The starting design is a 76-residue minibinder with three helices, modelled against a DUF3828 domain-containing protein from Lewinellaceae. Its second helix lies along a largely hydrophobic stretch of the target, the loop before that helix meets a target loop, and the end of its third helix rests nearby. All structures and outcomes here are computed, and none has been tested by experiment.

Target sequence: MRSIVYFFLLGAFAAVYACSSEAETPEQFVDRLIPILQEKNEDLLFETFVSKQELRDLLELVVPPDLPAHQLDTRVEELWKAALEDKGNMMRRFLRAGVSDWNLATVDSISKRQAPQTAYDGTPLKSEELELADITIHFTYQGEKKTMTINCLQIHQGPWKMANYPEMEEAD

Starting binder: MEEDIEEIKEILEKERKKHGFNIQVLILESLVIIYLEFNNSEDYKGPGPKFKSKEEALEYYKKLMKKYKEEYEKNK

Computed backbone of the complex, before any changes:
Amino acid sequence: MRSIVYFFLLGAFAAVYACSSEAETPEQFVDRLIPILQEKNEDLLFETFVSKQELRDLLELVVPPDLPAHQLDTRVEELWKAALEDKGNMMRRFLRAGVSDWNLATVDSISKRQAPQTAYDGTPLKSEELELADITIHFTYQGEKKTMTINCLQIHQGPWKMANYPEMEEAD
Amino acid sequence: MEEDIEEIKEILEKERKKHGFNIQVLILESLVIIYLEFNNSEDYKGPGPKFKSKEEALEYYKKLMKKYKEEYEKNK
Repeated sequence: MRSIVYFFLLGAFAAVYACSSEAETPEQFVDRLIPILQEKNEDLLFETFVSKQELRDLLELVVPPDLPAHQLDTRVEELWKAALEDKGNMMRRFLRAGVSDWNLATVDSISKRQAPQTAYDGTPLKSEELELADITIHFTYQGEKKTMTINCLQIHQGPWKMANYPEMEEAD
Repeated sequence: MEEDIEEIKEILEKERKKHGFNIQVLILESLVIIYLEFNNSEDYKGPGPKFKSKEEALEYYKKLMKKYKEEYEKNK
């Protein structure tokens, strides 16, 4: 009798948890990114970039399914080597893009522009599998309106991750 | 052909850096490189284009870049 009750409670907990574990929104991503930039936390900033495993997961979604694993792994290693070579420059790029102290910034709004996402054969990927998007932060810095646009991806409705350096522009 | 592959990797990397990188460009670059390595592999006959030359590979890349740019402009 008690094992049946525990089974229902576990099932109910899983259902509630699954309903409350929706995909991270761009707003939630920016909410966790801004403190990292304000604190100049280089290690946490690097963790917001795609990981080696996430690069592999991305490529598995888009390459031919019969690709030998060693060829996929070789390409992932090449990409990851390039990412590691650039790791030491990440925070500087967020600071050199016209913003030297994120404590002086006020986020005004956040927008998202979806990028094309197709597999090797041109078939569109569903957003549940992969979402590629530019996330734009509209903010005011020392009285000037600015934007910062980041190439981002979300794999299997997980956390948003950065795939490139931000582009910083003056708002018109 | 191996020297051609390395030359193509350099060209694609310069294009990625020149145009403000995004993940779609990285995917495209990876597909082209993978297909080139497939064409030179005796062990694999999988799906995908077979390039006879580096010029064919670069033209395929340009066509896909144009397609992705057009699709991106539609998403506003």

Substitutions are always in the binder, and each step is compared with the template, the best design up to that point.

The first step is L31I/E73T/N75Y. L31 touches target V63 and Y120, E73 forms a salt bridge with target R113, and N75 hydrogen-bonds to target R113 and Q114. Per the prediction, the step appears to compromise binding. The binder shifts, I31 trades target V63 for V62, T73 makes no lasting contact, and Y75 lies along target Q114 to P116. The added packing probably fails to repay the lost polar bonds.

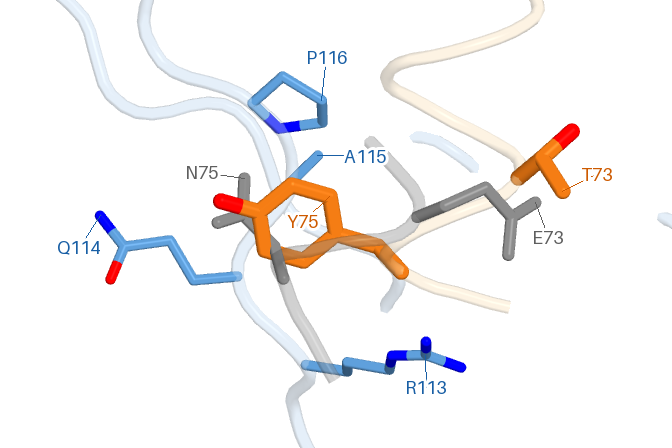
N75Y and E73T beside target R113 to P116, with old side chains gray, new ones orange and target residues blue. Here and below, any dashes link polar atoms that lie close in one sampled model; only those that persist from model to model count as bonds in the text.

Next is Q24F/S30L/Y72R. Q24 only grazes the target, S30 hydrogen-bonds to target R75, and Y72 rests against target R113, A115 and P116 while bonding to D134. With these substitutions, the complex is predicted to form less readily. In a shifted pose, F24 and L30 find hydrophobic partners, and R72 pairs with target D134 and E167. Losing the S30 hydrogen bond and the tyrosine's packing may outweigh those gains.

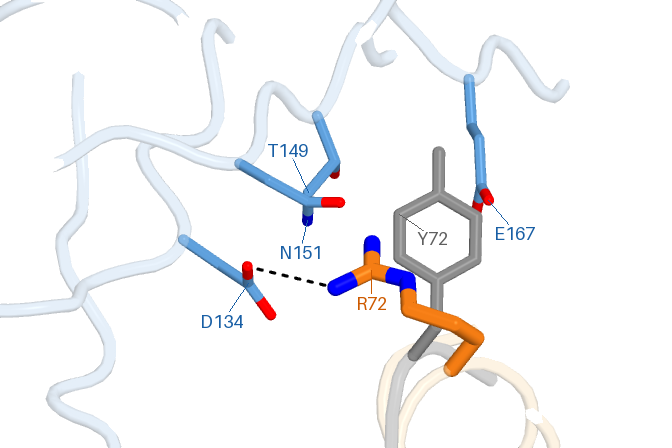
Y72R near target D134, N151 and E167, with the old binder laid onto the new pose.

In L31V/I34F/K76P, L31 again starts against target V63 and Y120, I34 touches target L67, and K76 brushes target R113. The modelled hold on the target loosens. No reliable placement emerges, so contacts cannot explain why, though reshaping neighboring side chains on helix 2 could spoil its fit.

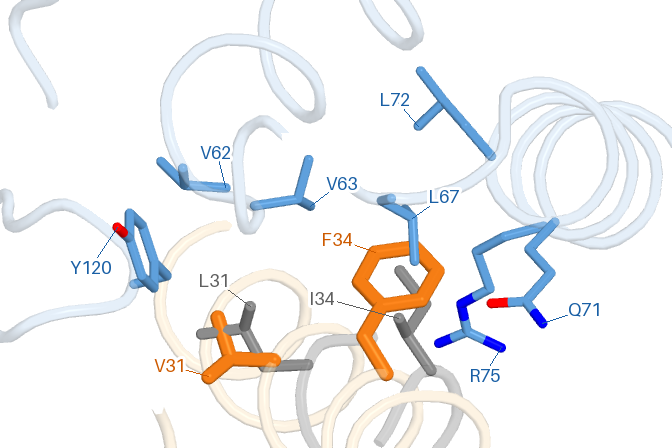
I34F and L31V among target V62, V63, L67, R75 and Y120.

L26F/E29S/Y44H changes L26, which touches target L79, E29, which forms a salt bridge with target R75, and Y44, which skims target P64 and D66. The predicted binding outlook is negative. F26 adds contact with target L59, S29 keeps only a hydrogen bond to R75, and H44 sits free. The lost charge pair is a plausible cost, as is lost packing at binder I27 and L31.

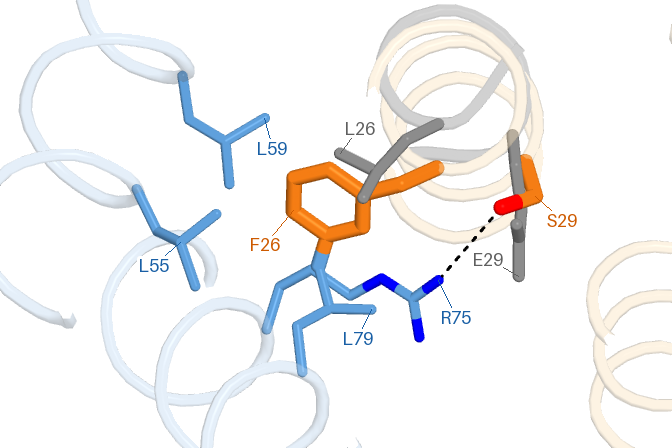
L26F and E29S near target L55, L59, R75 and L79.

L31F alone replaces the leucine lying against target V63 and Y120. In the model, it appears to compromise binding severely. The binder has no dependable pose, which suggests that this spot cannot accommodate a rigid aromatic ring.

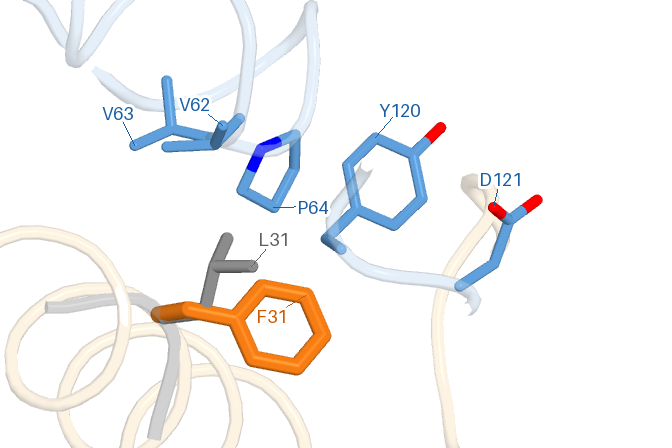
L31F beside target V62, V63, P64, Y120 and D121.

Y60W/Y68F/Y72E alters helix 3, where Y60 is clear of the target, Y68 touches target P116, and Y72 spans target R113, P116 and D134. The complex is expected to form less readily. Its geometry is uncertain, but E72 would remove the ring and put a negative charge near target D134.

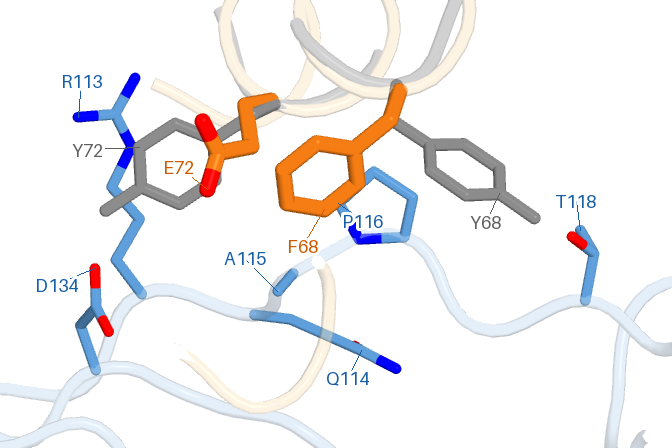
Y72E and Y68F near target R113, P116 and D134, with the variant laid onto the template's pose.

I27R/E29R/F38D follows. I27 contacts target L58 and V62, E29 pairs with target R75, and F38 leans on target L67, P68 and Q71. The predicted hold loosens sharply, with no trustworthy pose. Charges placed against hydrophobic surface are a likely cause, as is an arginine facing target R75.

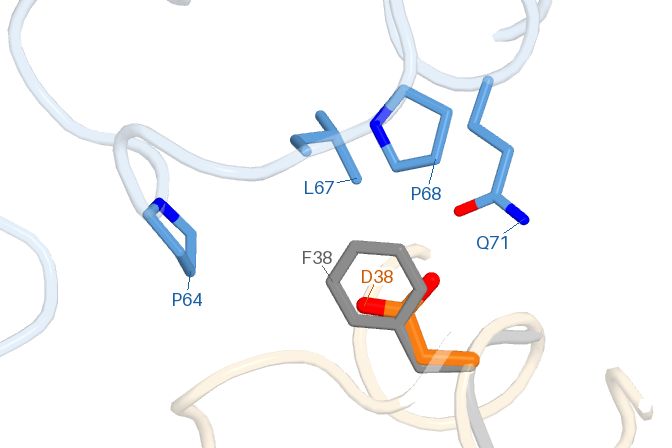
F38D near target P64, L67, P68 and Q71, with the variant laid onto the template's pose.

In G20R/N22T/Q24Y, G20 lightly meets target N164, N22 touches target N151, and Q24 grazes target P116, Q117 and L132. The computed binding outlook is strongly negative. The model cannot place this binder with confidence. The turn into helix 2 may need glycine's flexibility, or the tyrosine may be too bulky.

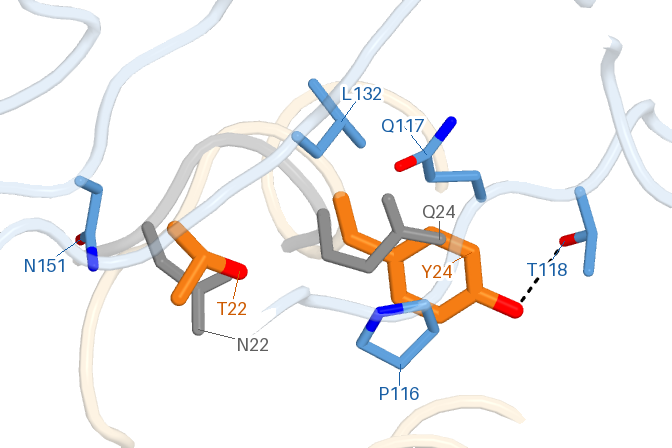
Q24Y and N22T near target P116, Q117, L132 and N151.

L28I changes a helix 2 residue with no persistent target contact. Per the prediction, it appears to boost binding, and the variant becomes the template. I28 reaches target Y120 and the binder resettles, bringing F21 against target M90 and Y165. Those F21 contacts also arose in the unfavorable first step, so they are unlikely to be the whole explanation. The branched side chain may help seat the helix.

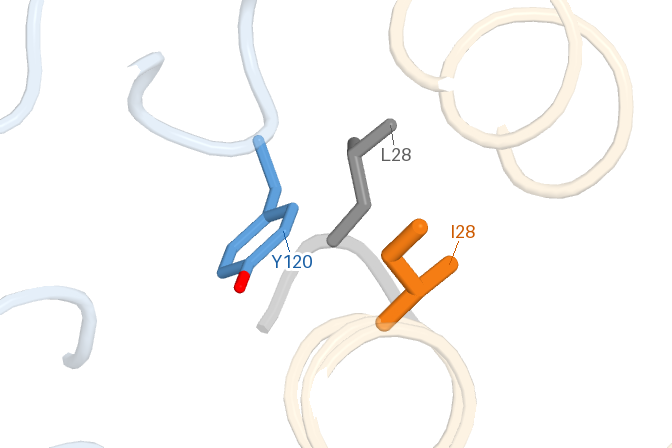
L28I beside target Y120.

Next comes I23V/L26Q/F38L. I23 now sits against target V50, L55 and A163, with a backbone hydrogen bond to A163. L26 touches target L79, and F38 covers target P64 and D66 to P68. The complex is predicted to form more readily, and all three substitutions carry forward. V23 keeps V50 and the backbone bond, Q26 still meets L79, and L38 touches only L67. Binder F21 gains target A163, and Y44 gains target P64. Smaller side chains may let the binder settle better, though no substitution can be credited individually.

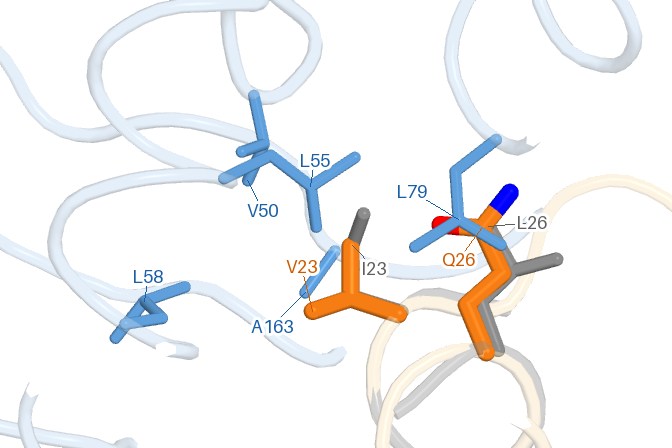
I23V and L26Q near target V50, L55, L58, L79 and A163.

R16E/S30P/K67M involves R16, marginally touching target A82, S30, hydrogen-bonded to target R75, and K67, at the edge of target Y120 and D121. The modelled hold loosens greatly, and no credible pose remains. Proline is the main suspect, since it disrupts helices and cannot make the serine's bond.

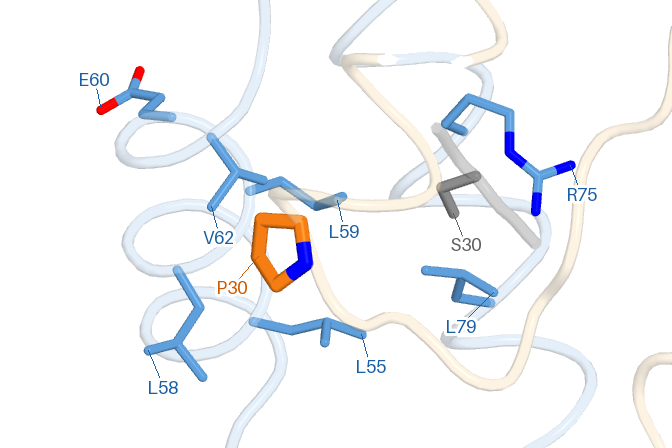
S30P near target L59, V62, R75 and L79, with the variant laid onto the template's pose.

In I8V/Q24A/K62E, only Q24 has a regular partner, target Y120. The predicted binding outlook is positive, and this becomes the template. A24 keeps that contact, while V8 and E62 stay clear of the target. Binder S30, L31 and Y68 gain target L59, D121 and Y120, respectively. Alanine's small size and helical preference may help, consistent with the poorer steps that put rings here, but the other substitutions could act indirectly.

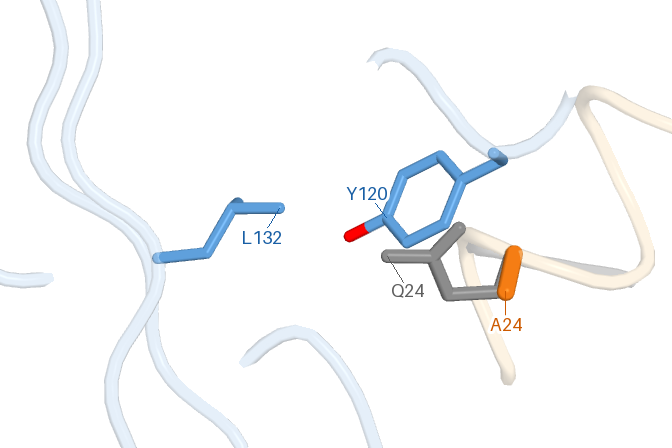
Q24A beside target Y120 and L132.

E2K/L31K/I34L changes E2, which is off the interface, L31, now against target V62 and D121, and I34, against target L67 and R75. In the model, the step appears to be neutral, so the template stays. K31 keeps both partners and adds a salt bridge to D121, while L34 also reaches target L59 and Q71. The extra contacts bring no net gain. Lysine's flexible chain may fit at position 31 where a ring or a beta-branched residue fits less well.

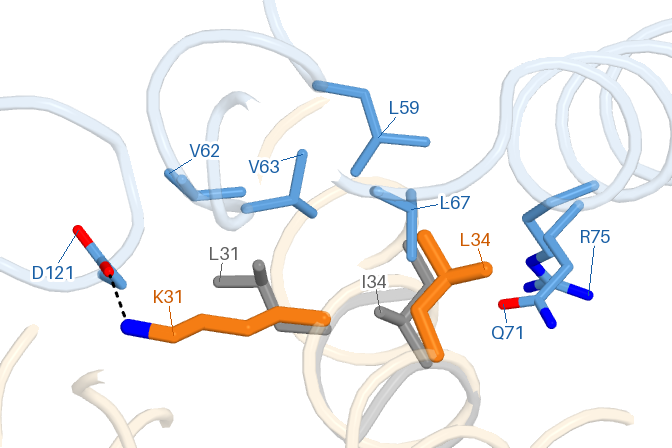
I34L and L31K near target L59, V62, L67, R75 and D121.

In V23S/Y44V/K76R, V23 nestles among target V50, L55 and A163, Y44 touches target P64, and K76 makes a backbone hydrogen bond with target R113. The complex is expected to form far less readily. S23 still bonds to A163 but loses V50 and L55, V44 leaves P64, and R76 merely brushes R113. Putting a polar group in the hydrophobic site at position 23 is probably costly, although the other losses may contribute.

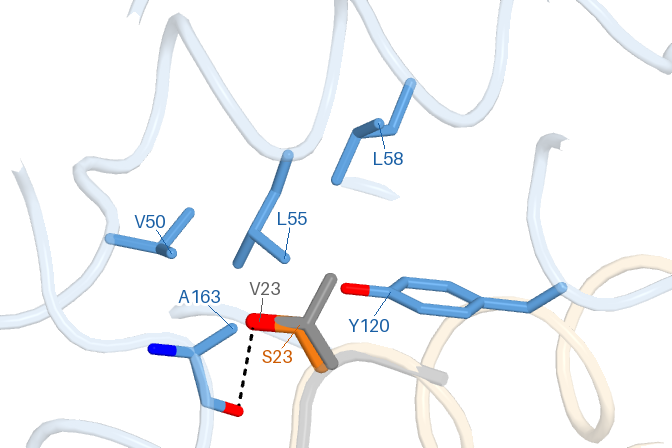
V23S among target V50, L55, L58, Y120 and A163.

R16E/F21Y/E71F follows. R16 skims target L79 and A82, and E71 touches target P116. F21 sits among target F49, V50, A83, M90, A163 and Y165, with a backbone hydrogen bond to D86. The predicted hold loosens. E16 remains peripheral and F71 spreads over target R113 to P116, but Y21 loses V50 and the bond to D86, and binder E29 loses its salt bridge. The added hydroxyl may suit this mostly nonpolar pocket poorly.

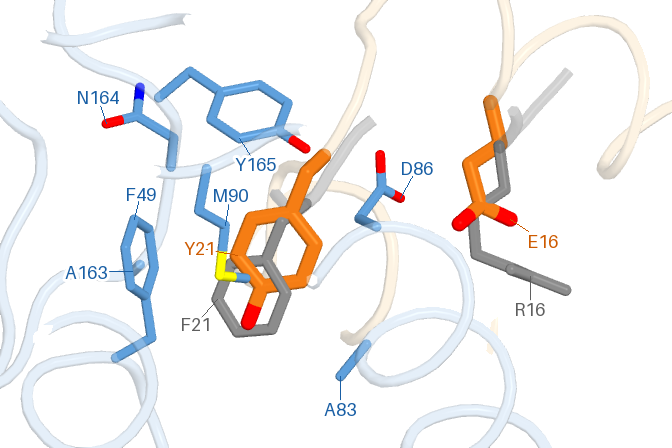
F21Y and R16E, shown with target F49, A83, D86, M90 and Y165.

E56D shortens a helix 3 side chain that lies away from the target. The computed binding outlook is neutral, and the template is kept. D56 makes no contact either, as expected for a conservative change outside the interface.

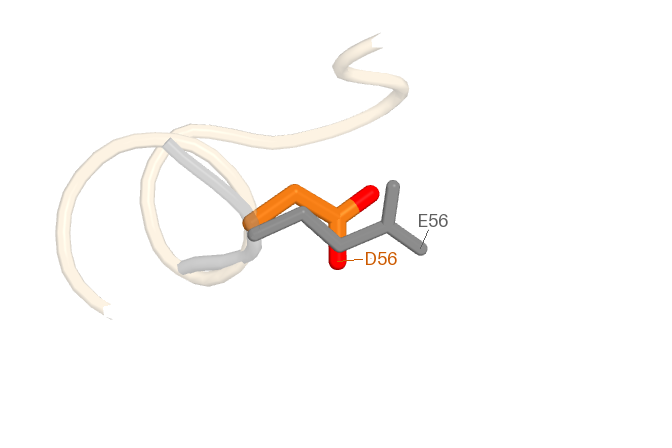
E56D, with no target residue close enough to be drawn.

The best design overall is the start with I8V/I23V/Q24A/L26Q/L28I/F38L/K62E. Its predicted binding is far better than the starting design's, and its interface is modelled with confidence.

Final binder: MEEDIEEVKEILEKERKKHGFNVAVQIIESLVIIYLELNNSEDYKGPGPKFKSKEEALEYYEKLMKKYKEEYEKNK

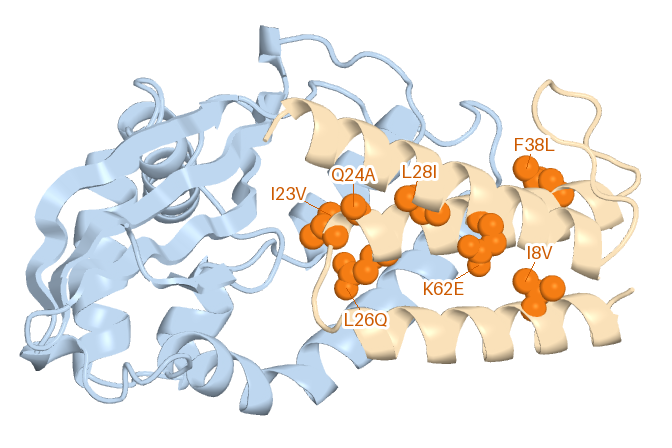
The whole final complex, with the target pale blue, the binder pale orange and side chains that differ from the start as orange spheres.

Most substitutions were tested in groups, so preferences at single positions are largely inferences. The predictions favor phenylalanine at binder position 21, in the pocket around target F49, M90 and Y165, and a compact hydrophobe at 23, bonded through its backbone to target A163. Along helix 2, they favor alanine at 24 beside target Y120 and aliphatic residues at 27, 31, 34 and 38, facing target L58, L59, V62 and L67. Position 31 also seems to tolerate lysine, and position 26 accepts glutamine. Isoleucine at 28 is the one gain traced to a single substitution, although its Y120 contact does not persist in the final model. Target R75 is best met by binder E29 and S30, and target R113 and P116 by the existing end of helix 3.

The predictions most clearly disfavor phenylalanine at 31. More tentatively, they argue against rings at 24, serine at 23, proline within helix 2, charges at 27 or 38, and replacing G20 or Y72 with a charged residue. On this target, the modelled gains come mainly with similar or smaller side chains, and added bulk or extra contacts alone do not predict a better binder.